# Design review: a nanobody against AmpD

## The starting interface

The starting design was a 122-residue nanobody (VHH) modelled against the bacterial 1,6-anhydro-N-acetylmuramyl-L-alanine amidase AmpD. All structures and binding outcomes here are computational predictions, and none came from an assay.

Target sequence: MTESHFRIENGYLCGVEFCHSPNQDERPKNTSPRLIVIHSISLPPGEFGGSGVRRLFMNELDFNEHPFYSQIKGLKVSSHFFIDRHGEIIQFVSCLKRGWHAGESTWRGEPNCNNYSIGIELEGTETGIFEVDQYASLKKLCVALVDCYPIEAALGHSHIAIPKGRKQDPGANFDWSELSSLGGIDTPR

Starting design: DVQLVESGGGLVQPGGSLRLSCAASGFTFKYFNMGWFRQAPGKEREFIGAISKSGGSTFYAVSVKGRFTISRDNSKNTLYLQMNSLRPEDTAVYYCAADPYNGFEGDEYFYWGQGTLVTVSS

This is the structural model for those sequences.
């Protein structure tokens, strides 16, 4: 059995769980993904291993479960992929569809990064480090994305969010060198 | 429920200093990145700077960098703006704003204060 290459078919990563998020819509006509945006997330904040992130992206948060959840009531967000602390991937949005992850944003003078990006959430905090298994899965996923789509760059949410400073993820401890082998893709130094 | 209440505004002469406070209640302050904005009469709202939820990272707009300092005290649920070397063009209503912790996003800051007026004039 050949190990290790991920395959994307019609916008879906093969061999991983898919949970259809309602928090998505169409990309503008003739718009392909050109940008990968890396995020960090943990729900409840600072806690790992639960279903908080899945439930957020599915509009299924129990607002009585944690004080923070009631404080973000009404938030309608998603990302294309989530990678937990063990490197397990869930996909929530087809790569051909617009996920709602970037918010107010710009890249190279082009606004609305949701229109032309793939959002990838890493379970973690903006002040912590990420696991070896997370980097392994992220690298394989990014290789598959670059092979399928005209990706030009991989950046953090903090790099595209406007106003500058509004978002801090994935944080200073994210090791961008793990993605340096992606040929032809700009990454932060 | 949620309140952000700015205070410390007033009249100050050019070259002077002022310290603004933003008292937060009704939400878990330490889970939110915070920002300062200002709006002069007839102008669009201008971003001044931001501070991460821990206070470990700050960012400043070019117009205020070196003159303004953002800090926060999570034990007191309070955000601060120290304004030094004030100029007439700093005259504005100043707002604090809160953005939920990371990783997912709506389109803008989630909670806003009512504002406090700063007037810089001779």

Numbering runs sequentially along each chain, without an antibody scheme. Residues belong to the binder unless identified as the target's.

In CDR3, F104 sat in a hydrophobic pocket formed by target I41, L56, F68, I72, L75 and V77, while D99 made a salt bridge with target K167. CDR1 lay against target P45, H66, F68 and Q71. CDR2 and framework residue F47 met the target's P163–Q168 loop, and K53 paired with target E126.

A script chose the changes, applying each step to the incumbent, the best design up to that point.

## The CDR3 tip and its flanks

In step 1, N102→F/F104→G probably improved binding, according to the prediction. N102 had only grazed the target, whereas F102 settled against target I41, L43, L56, F68 and L75 and hydrogen-bonded through its backbone to target K167. G104 gave up the pocket for backbone hydrogen bonds to target W100, G103 and N114. The pair seemingly kept a ring in the pocket while letting the main chain approach, though neither change was isolated. Both were carried forward.

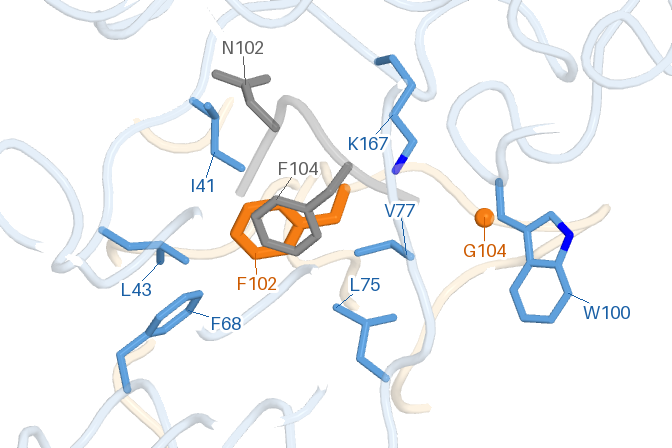
N102→F/F104→G near target I41, F68, L75 and W100, with the old binder laid onto the new pose, old side chains gray, new ones orange and target residues blue. Here and below, any dashes link polar atoms that lie close in one sampled model; the description keeps to bonds found in a majority of the models.

In step 2, the predicted effect of F59→Y/Y111→K on binding was detrimental. Y59 kept the contacts with target K164 and G165, but K111 had nothing steady to replace the tyrosine's hydrogen bond to the backbone of target Q71. P100 and F110 also left target I72, and G104 lost its bond to target W100. The contacts pointed toward position 111 without proving it responsible, and the incumbent stayed.

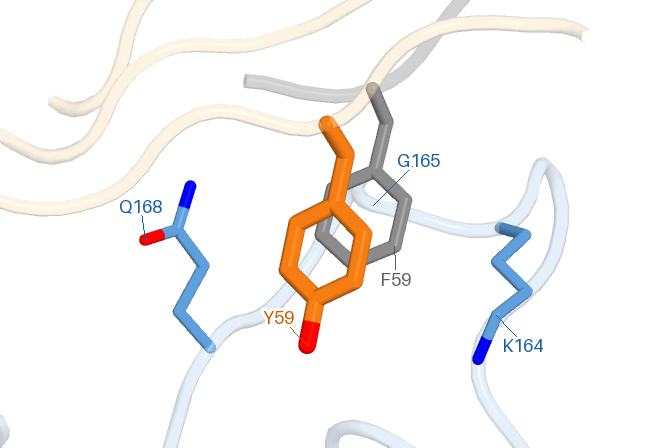
F59→Y beside target K164, G165 and Q168.

Relative to the incumbent, G103→K/G104→S in step 3 made the modelled interaction much weaker. G103 had lightly brushed several target residues, including V77, H157 and K167, and G104 had supplied backbone hydrogen bonds. The variant could not be placed reliably, so crowding or charge repulsion from the lysine remained only a possible cause. The pair was dropped.

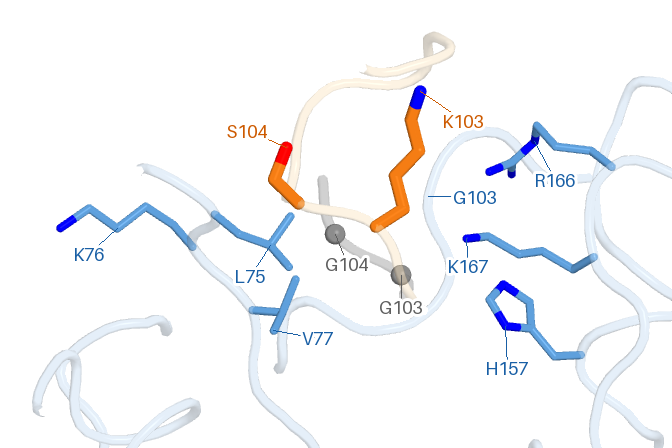
G103→K/G104→S near target V77, H157, R166 and K167.

The status of S52→H/G103→W in step 4 was predicted affinity far below the incumbent's. S52 had rested against target Q168, but no dependable structure showed what the histidine did. Tryptophan may have been too bulky for the space around position 103. Neither change was kept.

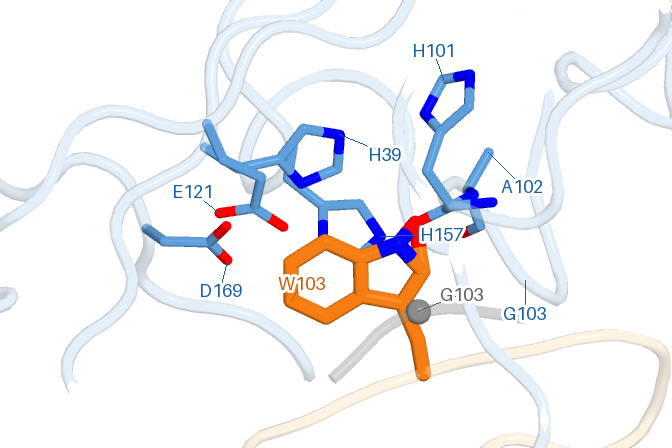
G103→W among target H39, H101, E121 and H157.

In step 5, T28→V/G103→Y left the binder's computed hold on the target much looser. Valine lacks the hydroxyl with which T28 had hydrogen-bonded to target Q71, and tyrosine put another large side chain at 103. Either could have mattered, but the binding geometry was uncertain, and the incumbent stood.

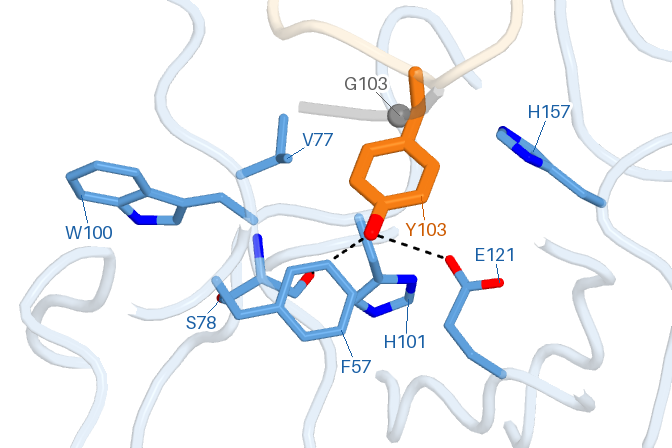
G103→Y near target V77, W100, H101 and H157.

## The sides of CDR3 and the CDR2 edge

The predicted outcome for Y101→R/G106→R in step 6, compared with the incumbent, was a wash. R101 replaced glancing contacts with a salt bridge to target E126, while R106, like the glycine, only skimmed target G103 and E104. Meanwhile F102 lost target L43, and G104 lost its bond to target W100. These losses may have offset the new charge pair, and the changes were not adopted.

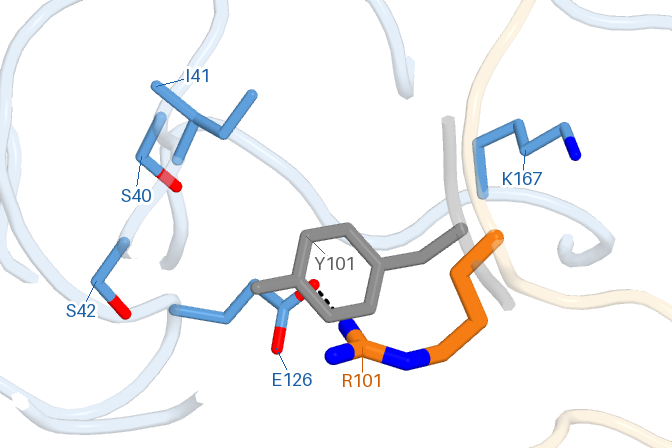
Y101→R near target I41, E126 and K167.

In step 7, D99→P/Y111→N probably impaired binding, by a large computed margin. P99 gave up the salt bridge to target K167 and scarcely reached target R166, and N111 lost the bond to target Q71. Although Y101 gained target F68, P100 left target I72 and F102 lost target F68 and K167. This suggested a shift across CDR3 that could not be assigned to either change, and both were discarded.

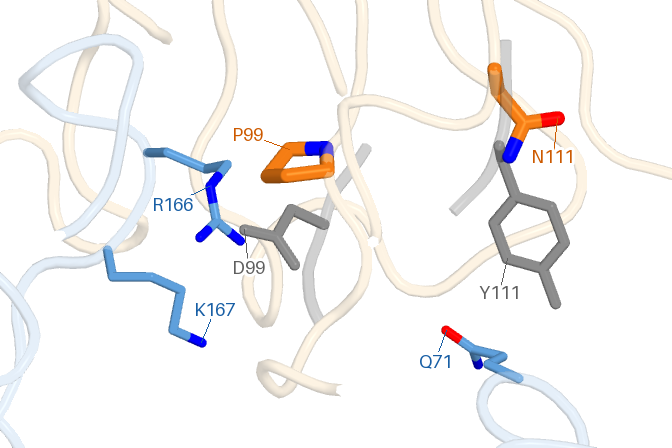
D99→P/Y111→N with target Q71, R166 and K167.

In step 8, the modelled effect of D107→R/Y109→G on binding was strongly detrimental. D107 had made only faint contact with target E104, while Y109 had leaned on target R166. Removing that ring could have cost both packing and loop stiffness, but there was no trustworthy pose to confirm it. The incumbent remained.

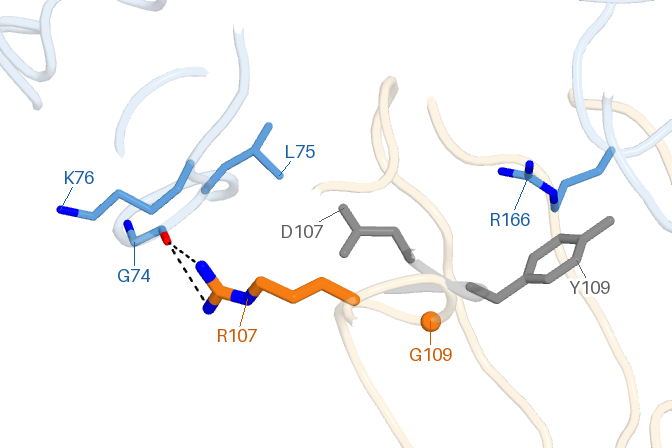
D107→R/Y109→G with target G74, L75, K76 and R166.

Relative to the incumbent, F59→L in step 9 made the predicted interaction much weaker. The ring had covered target K164 and G165, whereas leucine touched target P163 and K164. S57 gained a hydrogen bond to target Q168 and F102 reached target V77, while G104 lost its bond to target W100, as it had in the neutral step 6. These shifts hardly explained so large a loss, although a flat ring may suit the exposed backbone at target G165 better than a branched chain. F59 was retained.

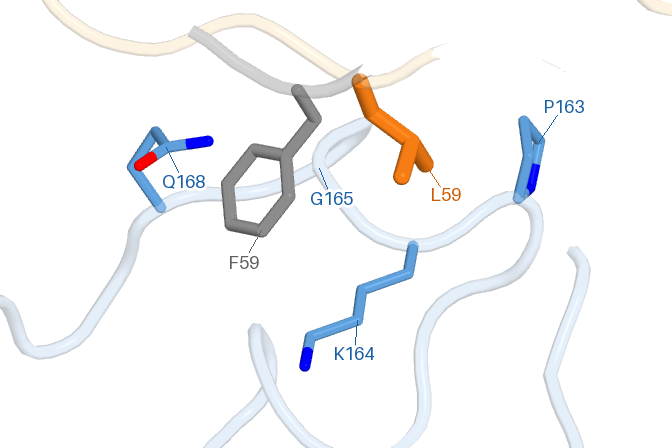
F59→L beside target P163, K164, G165 and Q168.

In step 10, S52→R/P100→L came out with expected affinity sharply diminished versus the incumbent. Two compact residues, S52 against target Q168 and P100 against target I72, had given way to larger ones, and CDR3 had lost a backbone constraint. With no reliable placement the cause stayed open, and the pair was set aside.

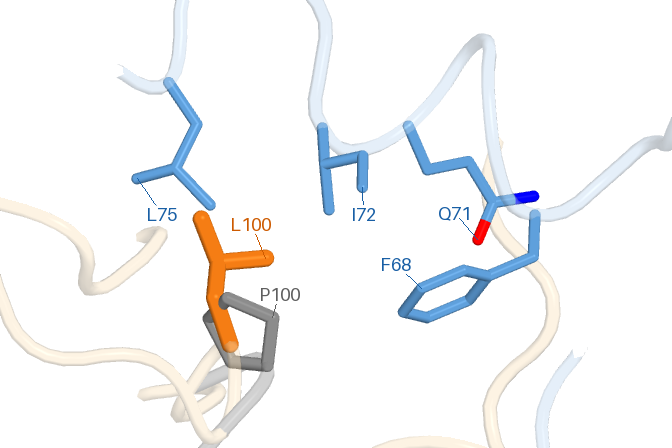
P100→L near target F68, Q71, I72 and L75.

## The hydrophobic pocket and neighboring loops

In step 11, A50→W/F102→T left the predicted hold far looser than the incumbent's. Small, polar threonine seemed a poor substitute for the ring against target I41, L43, L56, F68 and L75. Tryptophan also added bulk where A50 had just reached target G165. The variant had no well-defined pose to distinguish these explanations and was not kept.

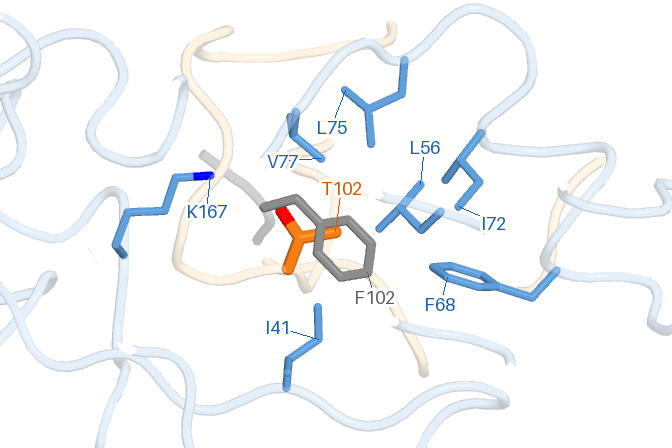
F102→T near target I41, L56, F68 and L75, with the variant laid onto the earlier design's pose.

The computed binding outcome for G104→N in step 12 was a large loss against the incumbent. Asparagine rested on target V77 in place of the glycine's backbone bonds to target W100, G103 and N114, and F102 lost target L56. This single change suggested that a side chain at 104 obstructs close backbone pairing, which the original phenylalanine had also lacked. G104 stayed.

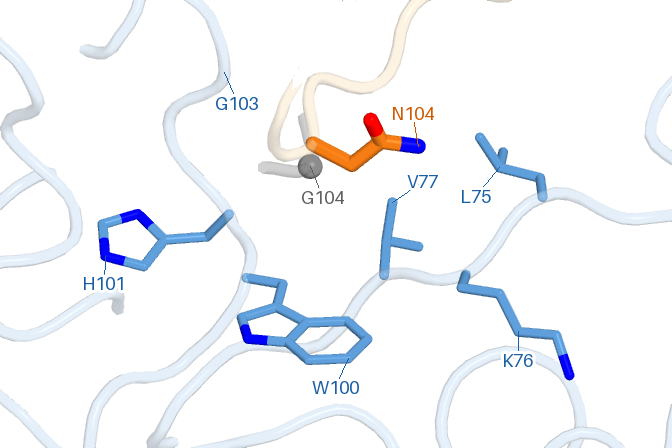
G104→N near target V77, W100, H101 and G103.

In step 13, S57→I/G104→D probably impaired binding severely, as modelled. S57 had been in only marginal contact with target Q168, whereas G104 had anchored the main chain. The result fitted a preference for glycine at 104, though the second change and an unresolved pose limited that inference. Neither change was carried forward.

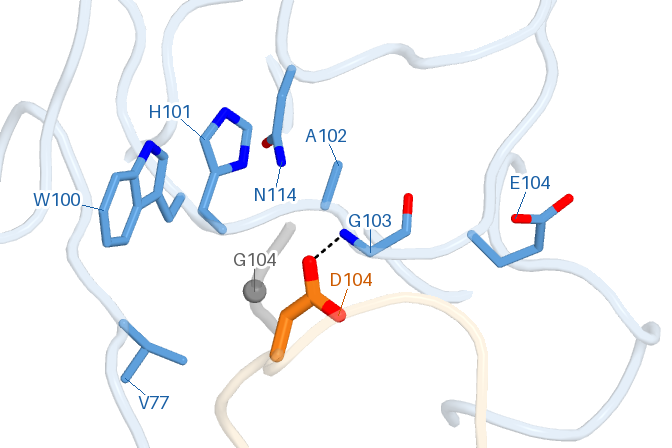
G104→D near target W100, G103, E104 and N114.

In step 14, the predicted effect of G103→D on binding was strongly favorable. Where glycine had made only light contacts, aspartate fitted against target A102, G103, H157 and K167, hydrogen-bonded to that histidine and formed salt bridges with target R166 and K167. D99 gained packing against the same basic pair, and the backbone bond to target K167 passed from F102 to P100. P100 lost target I72, and F102 lost target F68. A short acid apparently suited this confined, positively charged site, and the variant became the incumbent.

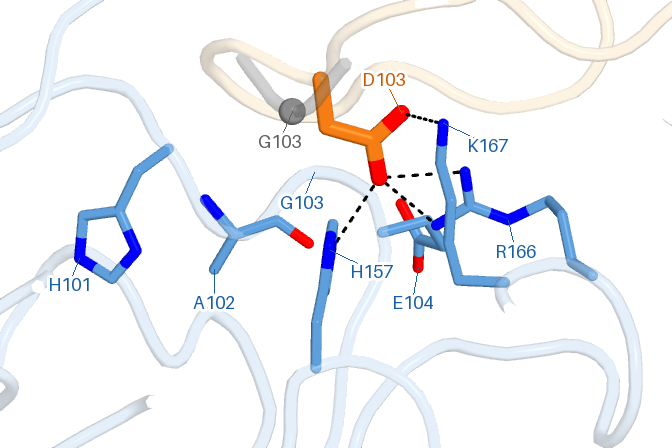
G103→D among target A102, H157, R166 and K167.

Relative to this incumbent, F59→Y in step 15 made the modelled interaction neither appreciably stronger nor weaker. Tyrosine covered target K164 and G165 as phenylalanine had, consistent with a preference for a ring. This also cast suspicion on Y111→K in step 2, although the background differed. F59 was left in place.

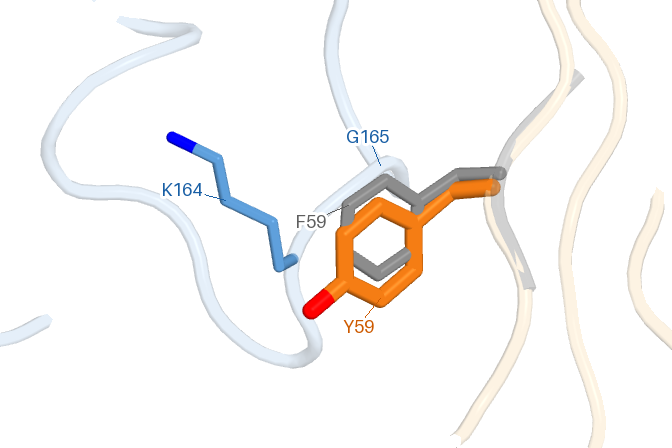
F59→Y beside target K164 and G165.

The status of S57→E/D103→M in step 16 was greatly diminished predicted affinity. E57 found no stable partner, where serine had grazed target Q168. M103 touched target H101 but gave up the aspartate's hydrogen bond and both salt bridges, the likeliest cause of the loss. New contacts from Y101 to target I41 and F110 to target I72 did not compensate, nor did separating E105 from the like-charged target D25. The incumbent stood.

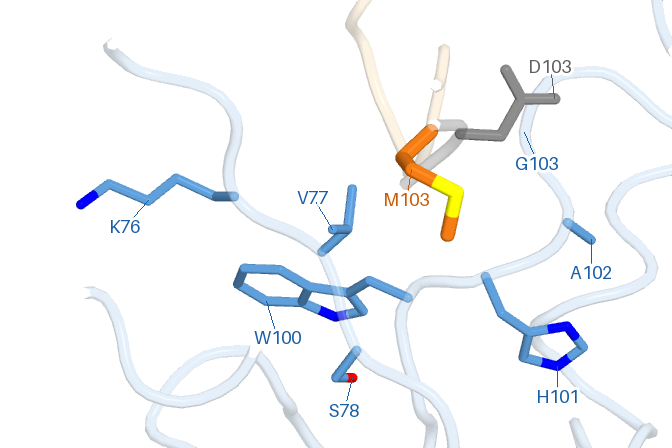
D103→M near target V77, W100, H101 and A102.

In step 17, D99→F/Y101→P left the binder's predicted hold tighter. F99 surrendered salt bridges to target R166 and K167 but still lay against the arginine, a common partner for aromatic rings. Y101 had touched target P45 and F68, whereas P101 met target F68 and I72 and took over P100's backbone bond to target K167. F102 regained target F68, E108 reached target L75 and F110 met target R166, while D103 lost its bridge to target K167 and Y109 left target P163. Better packing and a stiffer loop may have outweighed the lost charge pairs. Neither change was tested alone, and both were kept.

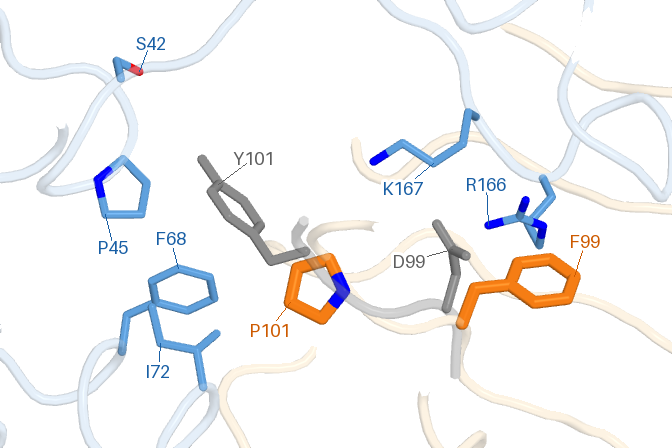
D99→F/Y101→P with target P45, F68, I72, R166 and K167.

## The whole interface

The best design came from step 17 and carried D99→F/Y101→P/N102→F/G103→D/F104→G. Its predicted binding was far better than that of the start, and its interface was modelled with confidence.

Final design: DVQLVESGGGLVQPGGSLRLSCAASGFTFKYFNMGWFRQAPGKEREFIGAISKSGGSTFYAVSVKGRFTISRDNSKNTLYLQMNSLRPEDTAVYYCAAFPPFDGEGDEYFYWGQGTLVTVSS

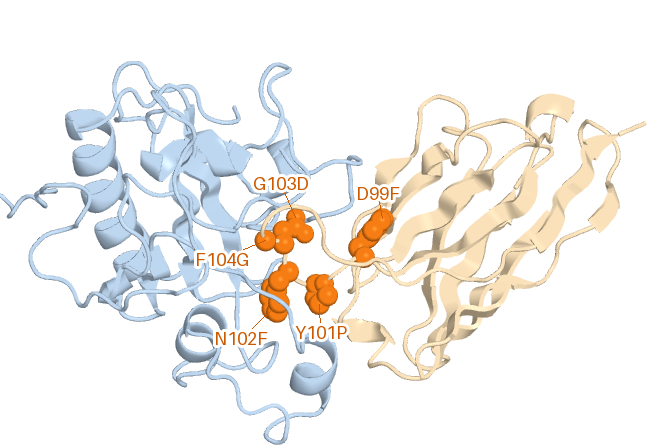
The final complex, with the target pale blue, the binder pale orange and side chains that differ from the start as orange spheres.

Against this target, the predictions favored three adjacent CDR3 residues with distinct jobs: phenylalanine at 102 to fill the hydrophobic pocket, a short acid at 103 to engage target H157 and R166, and glycine at 104 to bond through its backbone to target G103 and N114. They also favored an aromatic at 99 together with proline at 101, and phenylalanine or tyrosine at 59 over target K164 and G165. The best design retained the bonds from T28 to target Q71 and from K53 to target E126, though their contributions were never isolated.

The clearest things to avoid in the predictions were leucine at 59 and asparagine at 104. Paired changes also argued, less directly, against long or bulky residues at 103, other side chains at 104, a small polar residue at 102, and loss of the tyrosines at 109 and 111. Salt bridges alone were a poor guide: one step added a bridge without a predicted gain, and another gave some up and still came out ahead.